Substitutions in a nanobody against the ribosomal protein eL22

The target is the large ribosomal subunit protein eL22, and the binder is a nanobody of 123 residues; both chains are numbered sequentially from their first residue.

Target sequence: MAPTKQVKGTGRAQSGKSKKKKTTLRYMIDCTHPVEDGIMDVANFEKYLHERIKVEGKTNNFGTAVALERNKNKITLTSEIPFSKRYLKYLTKKYLKKNNLRDWLRVVASTKEAFELRYFQINQDEEEEEGDE

Starting nanobody sequence: QVQLQESGGGLVQAGGSLRLSCTASGRTSSINLMGWFRQAPGKEREFVATVLIATGRTDYADSVKGRFTISRDNAKNTVYLQMNSLKPEDTAVYYCAAIRINPRLGFQPSTYWGQGTQVTVSS

In silico complex, binder last:
Amino acid sequence: MAPTKQVKGTGRAQSGKSKKKKTTLRYMIDCTHPVEDGIMDVANFEKYLHERIKVEGKTNNFGTAVALERNKNKITLTSEIPFSKRYLKYLTKKYLKKNNLRDWLRVVASTKEAFELRYFQINQDEEEEEGDE
Amino acid sequence: QVQLQESGGGLVQAGGSLRLSCTASGRTSSINLMGWFRQAPGKEREFVATVLIATGRTDYADSVKGRFTISRDNAKNTVYLQMNSLKPEDTAVYYCAAIRINPRLGFQPSTYWGQGTQVTVSS
Repeated sequence: MAPTKQVKGTGRAQSGKSKKKKTTLRYMIDCTHPVEDGIMDVANFEKYLHERIKVEGKTNNFGTAVALERNKNKITLTSEIPFSKRYLKYLTKKYLKKNNLRDWLRVVASTKEAFELRYFQINQDEEEEEGDE
Repeated sequence: QVQLQESGGGLVQAGGSLRLSCTASGRTSSINLMGWFRQAPGKEREFVATVLIATGRTDYADSVKGRFTISRDNAKNTVYLQMNSLKPEDTAVYYCAAIRINPRLGFQPSTYWGQGTQVTVSS
């Protein structure tokens, strides 16, 4: 059912001729710092995201709804369906934990549409999303 | 398998200096990055400084820039943290940390921690 019904809007999914307007969402993850330090492989992280992001409850189901692009050490996700910035942060944190980097790195909001991977410091001025994992 | 041993902690007056050492043993040839973290009571463990073992490139937490200097001696498998102009806020257990990467197994970072050394800065 993925291709015709994944119009996630605010919890309203309709079959038939549902003609909901969609806004292309764009989120970026800046991996420059850990990649330049040689502790993270951005291609490996991009592959992880390709394999783990669920679309309509299924992995490996991007179709035309979601795309990942990499430019240098930055990964940009674009989505034609509703897609949570929090979900992207969650997967990124899981990647860091899987690769034994969670003790070193934090996923920090740099803009409303972007994250940056930074070494953790107390008293950063950035607002953190509240614990919701 | 990497073992990290810290030394050099102690009690020091505000404005004073202290030098921490961390010596790595075991499979040290694939250590990519070493560094220092610290944890004060009731707080999370936070980053202090790192050094890339191959190049010597360093990085510092904002709270310690200009006061702390990390350095390495690759012949001794040792990194140092020179801490100057110490403040009571620097009081913490300081942990040495290392990341080891084995490129033959794909990208598989392993993190190793020392047991920590106490630094206490009295006002």

Every structure, contact and outcome described here was computed by a model, and none was measured in an experiment.

The first variant carried Asp59→Arg, at the end of CDR2. It was predicted to bind more tightly than the starting nanobody, and it became the parent sequence. The original Asp59 made a hydrogen bond to the target's His33. Arg59 kept a hydrogen bond to that histidine, lay against His33, Asp37 and Tyr119, and formed salt bridges with the target's Glu36 and Asp37. The likely reason is charge: this patch of the target is acidic, so a positive side chain should suit it better than a negative one.

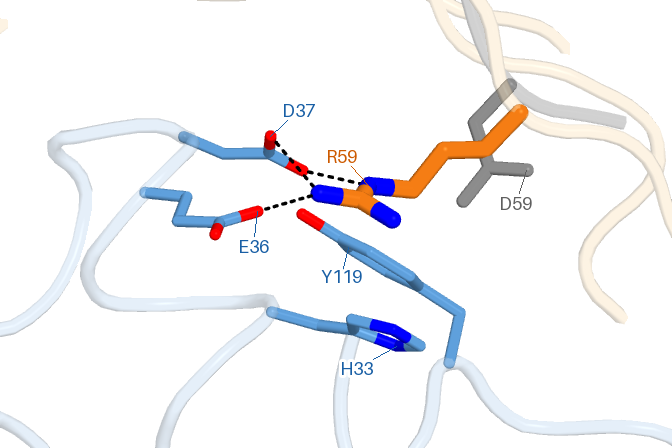
Asp59→Arg in the nanobody, with the old side chain in gray, the new one in orange, and the target's His33, Glu36, Asp37 and Tyr119 in blue. The close-ups each come from a single predicted structure, whose polar contacts are dashed; the text counts only contacts that most of the models share.

Next came Thr50→Asp, also in CDR2. The substitution was predicted to be strongly deleterious, and the parent sequence was kept. Thr50 rested against the target's Trp104, a large aromatic residue. With Asp50 the model could not settle on a reliable placement of the nanobody, so there are no new contacts to interpret. A plausible cause is that a charged carboxylate gains little beside an aromatic ring and pays a cost for losing water.

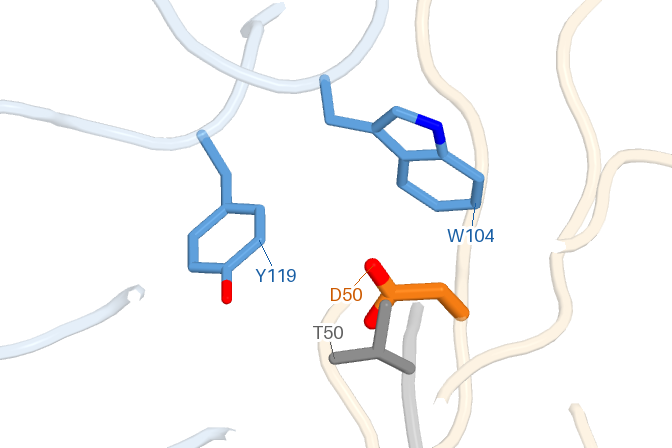
Thr50→Asp in the nanobody, near the target's Trp104 and Tyr119.

Two substitutions were then combined: Leu33→Phe in CDR1 and Phe107→Arg in CDR3. The pair was strongly disfavored by the calculation, and the parent sequence stood. Leu33 had been in contact with the target's Asp37, Ile39, Trp104 and Tyr119, while Phe107 touched Ile39, Met40 and Asp41. The variant's pose was too uncertain to show what replaced those contacts. Either change could have done the damage, the larger ring at 33 or the charge at 107, and this variant cannot separate them.

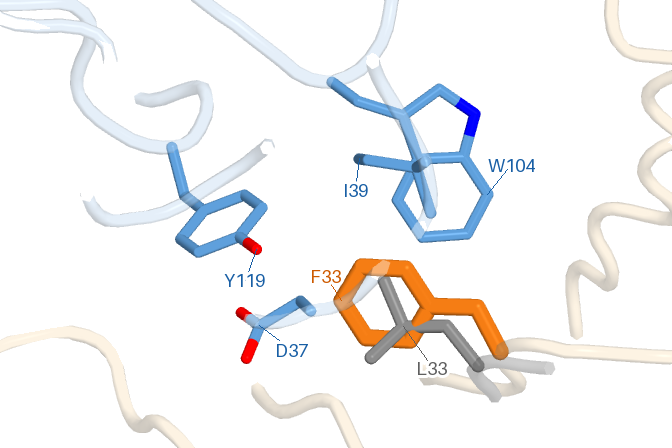
Leu33→Phe in the nanobody, near the target's Asp37, Ile39, Trp104 and Tyr119.

Another double variant joined Leu52→Ala in CDR2 to Ile99→Met in CDR3. Its predicted affinity was higher, and both substitutions were carried into a new parent sequence. Ala52 still touched the target's Asp37, as Leu52 had, but with a smaller side chain. Met99 stayed against Ile39 and Trp104, the same two residues that Ile99 had met. Elsewhere, the nanobody's Asn32 lost its hydrogen bond to the backbone of Asp37, and its Glu44 lost a salt bridge with the target's Arg106. The listed contacts therefore do not explain the gain, and it belongs to the pair, not to either change alone.

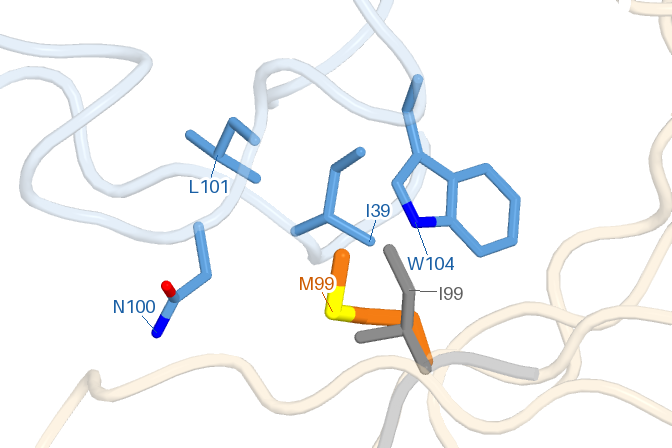
Ile99→Met in the nanobody, near the target's Ile39, Asn100, Leu101 and Trp104.

The neighboring CDR3 residues were changed together in the next variant, Ala97→Tyr with Ala98→Asp. It was predicted to bind far more weakly, so neither was kept. In the parent sequence Ala97 sat against the target's Trp104, and Ala98 only grazed the same residue. Tyr97 still reached Trp104, while Asp98 had no lasting contact. The whole nanobody shifted on the target, and its Lys43 and Glu44 lost their contacts with Ile122 and Phe120. A reasonable inference is that two small residues were replaced by bulkier ones where there was little room, though the share of each is unknown.

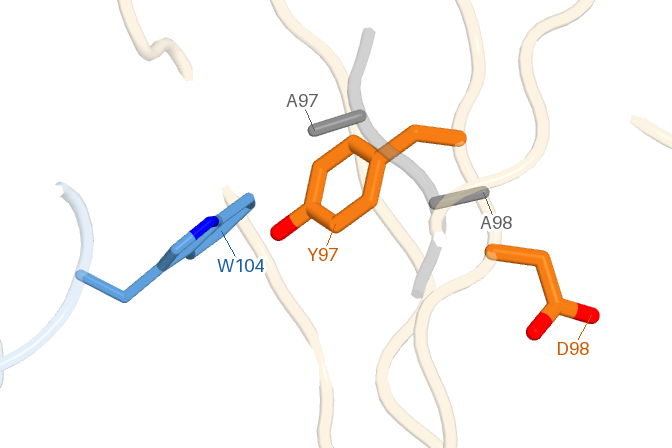
Ala97→Tyr and Ala98→Asp in the nanobody, near the target's Trp104.

Leu33→Ala and Arg59→Asp were then tested as a pair, the second restoring the starting residue at position 59. By the score this variant was much inferior to the parent sequence, which remained in place. Leu33 had covered Asp37, Ile39, Trp104 and Tyr119 of the target, and Arg59 had bridged Glu36 and Asp37. No dependable pose came out for the variant. The result fits a loss of both nonpolar surface and favorable charge, but the pair does not show which mattered more.

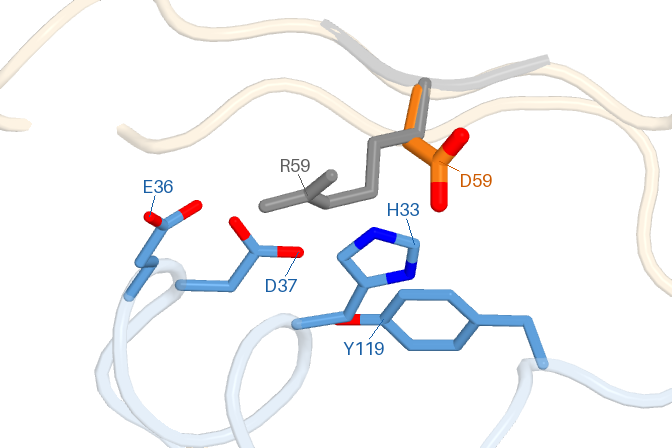
Arg59→Asp in the nanobody, laid onto the pose of the earlier design, near the target's His33, Glu36, Asp37 and Tyr119.

Leu33→Gln was tried by itself. Predicted affinity was much lower, and the substitution was dropped. Gln33 remained against the target's Ile39 and Trp104 and added a hydrogen bond to Tyr119, but the contact with Asp37 was gone. The nanobody's Phe47 also lost its contact with the target's Gln121. One new hydrogen bond evidently did not compensate in the model, perhaps because a polar amide is costly to bury against Ile39 and Trp104.

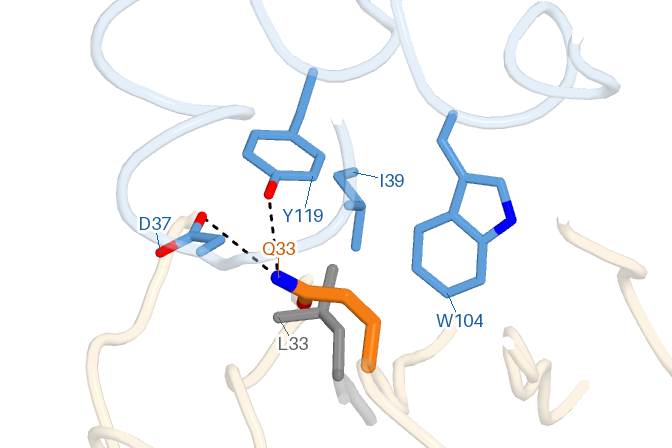
Leu33→Gln in the nanobody, near the target's Asp37, Ile39, Trp104 and Tyr119.

Attention returned to position 59 with Arg59→Leu as the only change. The variant was predicted to bind far more weakly than the parent sequence, and Arg59 stayed. Leu59 touched only Tyr119, giving up the hydrogen bond to His33 and the salt bridges with Glu36 and Asp37. The nanobody's Arg57 formed a salt bridge with Asp37 in this model, yet that did not rescue the score. Leucine has no charge to offer the target's acidic pair, which probably accounts for the loss.

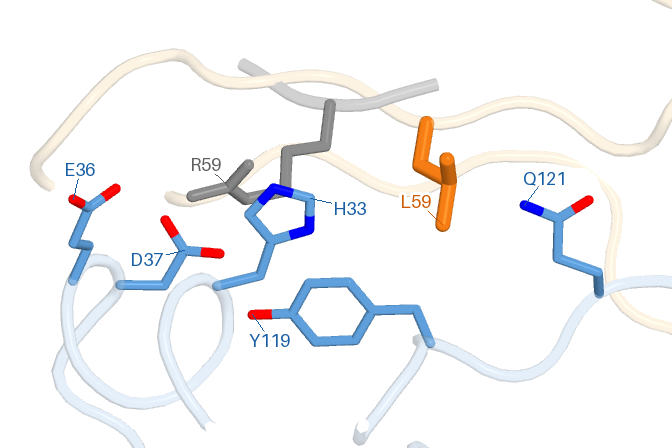
Arg59→Leu in the nanobody, near the target's His33, Glu36, Asp37, Tyr119 and Gln121.

A further variant paired Arg59→Lys with Thr111→Phe, the latter in CDR3. This combination was judged strongly deleterious, and the parent sequence was unchanged. Arg59 had its contacts with His33, Glu36, Asp37 and Tyr119, while Thr111 both touched the target's Trp104 and formed a hydrogen bond with it. The model gave no trustworthy pose for the variant. Lysine keeps the positive charge, so the bulky phenylalanine, which cannot make a side-chain hydrogen bond, is one suspect; the pair leaves the question open.

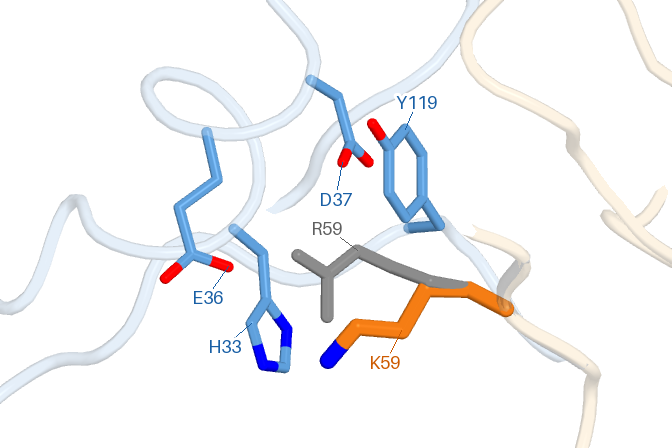
Arg59→Lys in the nanobody, laid onto the pose of the earlier design, near the target's His33, Glu36, Asp37 and Tyr119.

In the following variant, Arg59→Tyr was joined by Pro109→Gln in CDR3. It was disfavored by the calculation, and the parent sequence held. Tyr59 still lay against His33, Asp37 and Tyr119 and gained a hydrogen bond to Asp37, but the salt bridges were lost. Gln109 kept the backbone hydrogen bond to the target's Asn100, and its side chain bonded to the backbone of Ile39. Despite these new bonds, the nanobody's Lys43 and Glu44 lost contact with Ile122 and Phe120. The missing positive charge at 59 may be part of the reason, though position 109 changed as well.

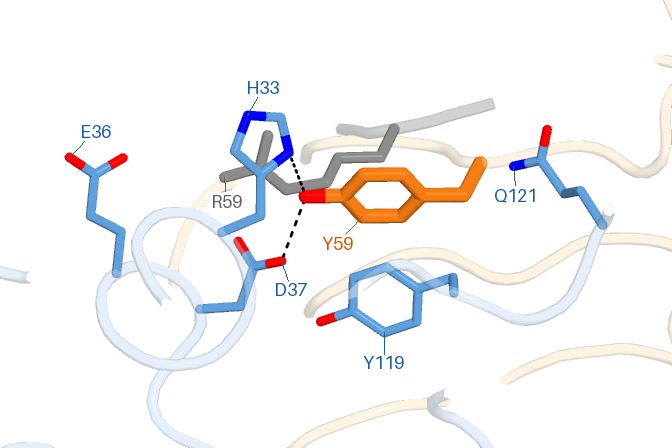
Arg59→Tyr in the nanobody, near the target's His33, Glu36, Asp37, Tyr119 and Gln121.

Two CDR2 residues were shortened together, Ala52→Gly and Arg57→Ser. The variant's predicted affinity was far lower, and neither substitution was carried forward. Ala52 had touched Asp37, and Arg57 had formed a salt bridge with Glu36; Gly52 and Ser57 kept no steady contact with the target. The nanobody's Leu33 also lost Tyr119. The loss of side-chain surface and charge is consistent with the result, and glycine may have made the loop more flexible, but the two effects were not separated.

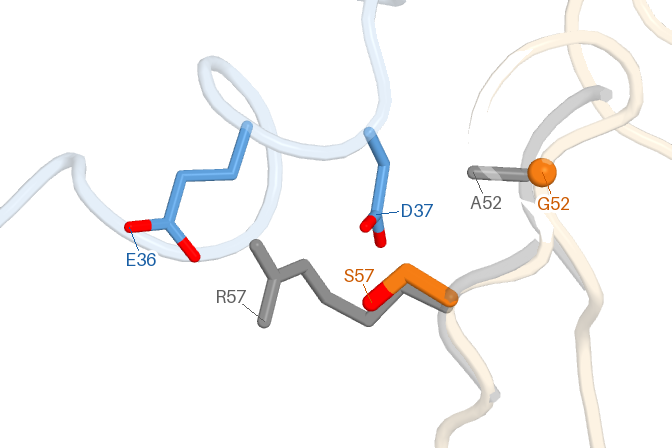
Arg57→Ser and Ala52→Gly in the nanobody, near the target's Glu36 and Asp37.

Arg57→Ile was next combined with Phe107→Tyr. The pair was predicted to be neutral, so the parent sequence was retained. Ile57 lost the salt bridge with Glu36 and only brushed Glu36 and Asp37. Tyr107, by contrast, touched Ile39, Met40, Asp41, Asn44 and Asn99 and made a hydrogen bond to the backbone of Ile39. A loss at one position may have offset a gain at the other, or both changes may have mattered little.

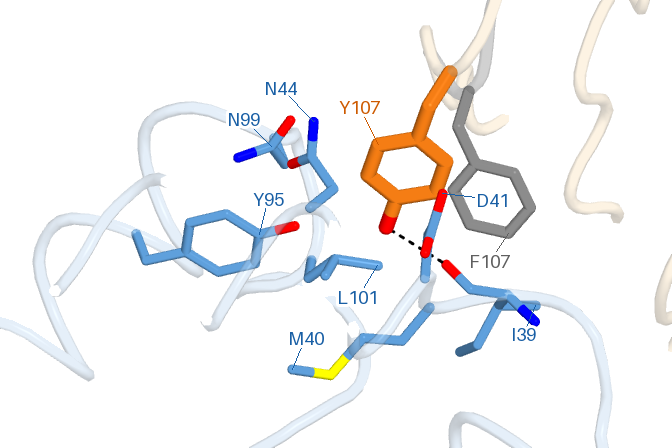
Phe107→Tyr in the nanobody, near the target's Ile39, Met40, Asp41, Asn44, Tyr95, Asn99 and Leu101.

The next variant held Arg57→Lys and Pro109→Ala. It was predicted to bind more tightly, and the two substitutions together defined a new parent sequence. Lys57 gave up the salt bridge with Glu36 and had only a slight contact with Asp37. Ala109 kept its backbone hydrogen bond to Asn100 and added a backbone-to-backbone hydrogen bond with Asn99. Nearby, the nanobody's Gln108 bonded to the backbone of Lys98, and Met99 reached Leu101. Unlike proline, alanine has a backbone NH, which may have helped this part of CDR3 pair with the target, but the gain was scored for both changes at once.

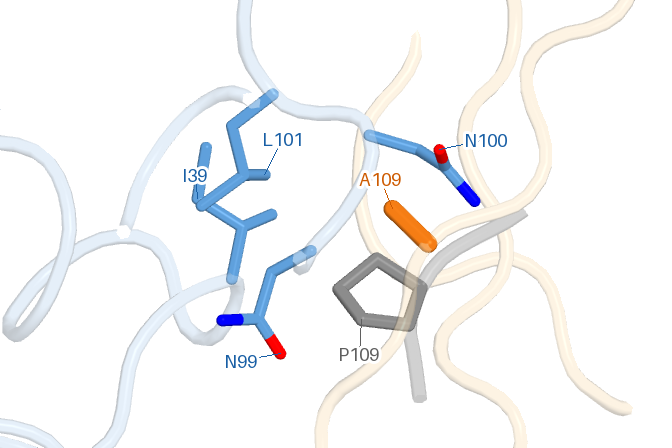
Pro109→Ala in the nanobody, near the target's Ile39, Asn99, Asn100 and Leu101.

Ala52→Leu and Arg59→Asp then restored the starting residues at both CDR2 positions. The variant was inferior by the score, and the parent sequence kept Ala52 and Arg59. Leu52 touched Asp37 just as Ala52 had. Asp59 retained a hydrogen bond to His33 and a contact with Tyr119, but it now placed a negative charge close to the target's Asp37. Lys57 formed a salt bridge with Asp37, without making up the difference. Repulsion between like charges is a likely contributor, with the effect of Leu52 unresolved.

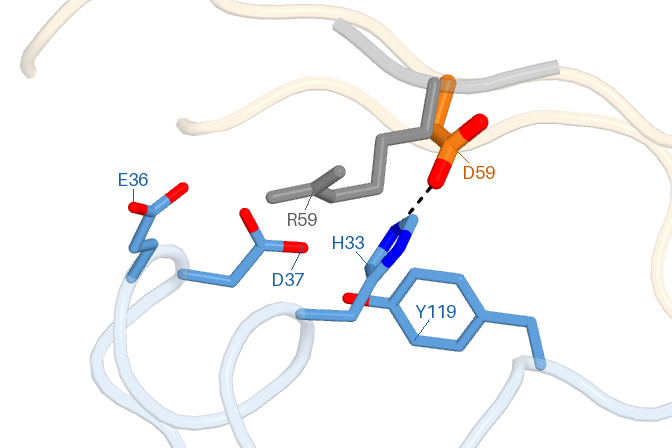
Arg59→Asp in the nanobody, near the target's His33, Glu36, Asp37 and Tyr119.

Phe107→Leu was examined alone. The calculation rated it about equal to the parent sequence, and it was not adopted. Both side chains touched the target's Asp41 and Asn44, so the contacts barely changed. An aromatic ring does not seem essential here; another nonpolar side chain served about as well in the model.

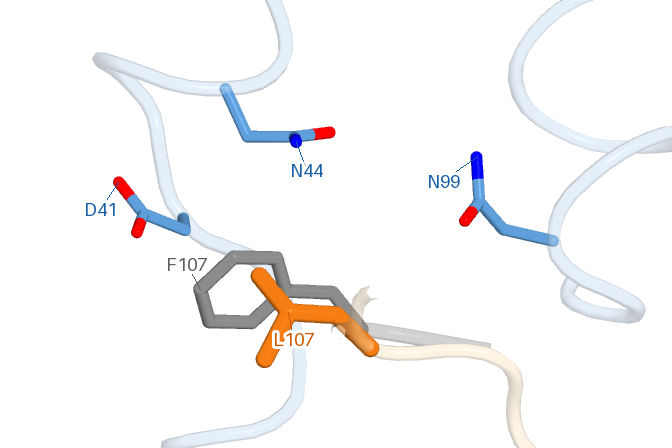
Phe107→Leu in the nanobody, near the target's Asp41, Asn44 and Asn99.

Leu33→Phe returned, this time with Lys57→Arg. The variant was predicted to bind more weakly, and it was set aside. Phe33 touched the same four target residues as Leu33: Asp37, Ile39, Trp104 and Tyr119. Arg57 even gained a salt bridge with Glu36 and a hydrogen bond to its backbone, while the nanobody's Phe107 lost Asn44. The contacts do not explain the poorer score. Phenylalanine's extra bulk may fit less well, but that remains a guess.

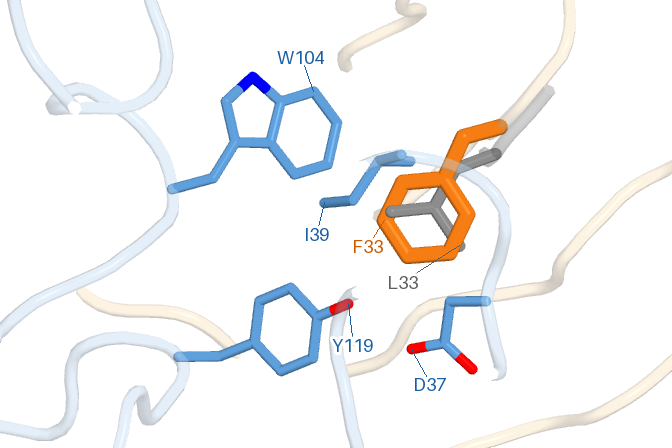
Leu33→Phe in the nanobody, near the target's Asp37, Ile39, Trp104 and Tyr119.

Arg59→Ala stripped position 59 down to a methyl group, with nothing else altered. Predicted affinity fell by a large margin, and Arg59 was retained. Ala59 touched only Tyr119. Lys57 formed a salt bridge with Glu36, but the nanobody's Asn32, Glu44 and Glu46 each lost a contact elsewhere. The simplest reading is that the charge and reach of arginine were both missed.

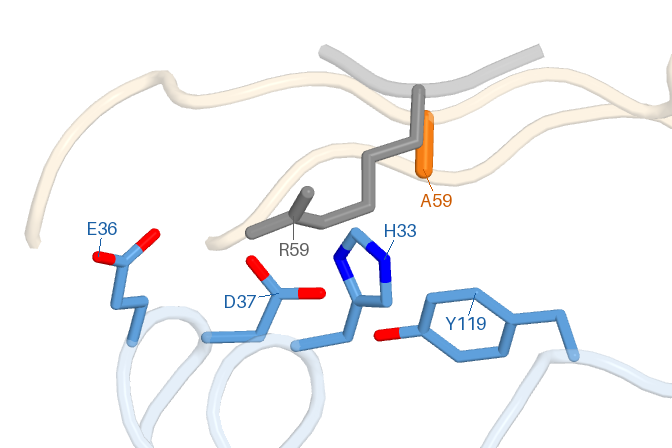
Arg59→Ala in the nanobody, near the target's His33, Glu36, Asp37 and Tyr119.

Thr50→Ile and Arg59→Ser were the last pair. Together they were predicted to be strongly deleterious, and the parent sequence was left as it was. Ile50 kept Trp104 and added Tyr119, whereas Ser59 made no steady contact with the target. The nanobody's Leu33 lost its contact with Tyr119. Serine is too short and uncharged to replace arginine's salt bridges, which probably hurt, although Ile50 was not tested separately.

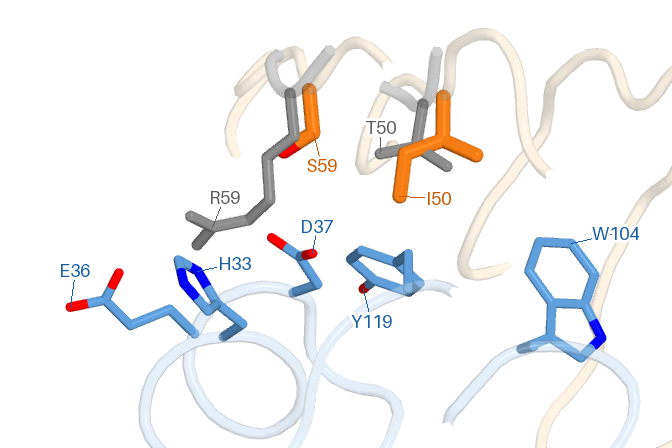
Arg59→Ser and Thr50→Ile in the nanobody, near the target's His33, Glu36, Asp37, Trp104 and Tyr119.

The best design overall was therefore the parent sequence set by Arg57→Lys and Pro109→Ala, which also carried Asp59→Arg, Leu52→Ala and Ile99→Met. It was predicted to bind far more tightly than the starting nanobody.

Best nanobody sequence: QVQLQESGGGLVQAGGSLRLSCTASGRTSSINLMGWFRQAPGKEREFVATVAIATGKTRYADSVKGRFTISRDNAKNTVYLQMNSLKPEDTAVYYCAAMRINPRLGFQASTYWGQGTQVTVSS

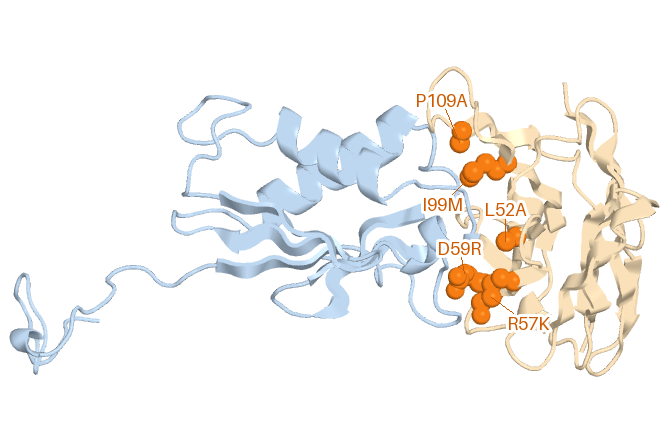
The whole complex, with the target in pale blue, the nanobody in pale orange, and the side chains that differ from the starting nanobody shown as orange spheres.

What the predictions favor on this target is, first, a long, positively charged side chain at position 59, facing His33, Glu36, Asp37 and Tyr119. Arginine was superior to aspartate, leucine and alanine in single changes; lysine, tyrosine and serine also lost, but only alongside other substitutions. Position 57, close to the same acidic residues, was more forgiving: lysine was part of an improvement and isoleucine part of a neutral pair.

Around Ile39 and Trp104, the predictions favor a nonpolar side chain of moderate size at position 33. Leucine was clearly better than glutamine, and probably better than phenylalanine or alanine, which were tested only in pairs. Methionine at 99 suits the same surface. Position 50 should not carry a negative charge, and small residues at 97 and 98 look safer than tyrosine and aspartate. Threonine at 111, which bonds to Trp104, is worth keeping, though its replacement was never isolated.

At position 107, phenylalanine and leucine scored alike, and tyrosine appeared tolerable; arginine is doubtful. Alanine at 52 and at 109 came with improvements, each shared with a partner. At 109, the backbone hydrogen bonds to Asn99 and Asn100 are the feature to preserve. Above all, new contacts did not guarantee a better prediction, so a substitution near this site is best judged by what it gives up as well as by what it adds.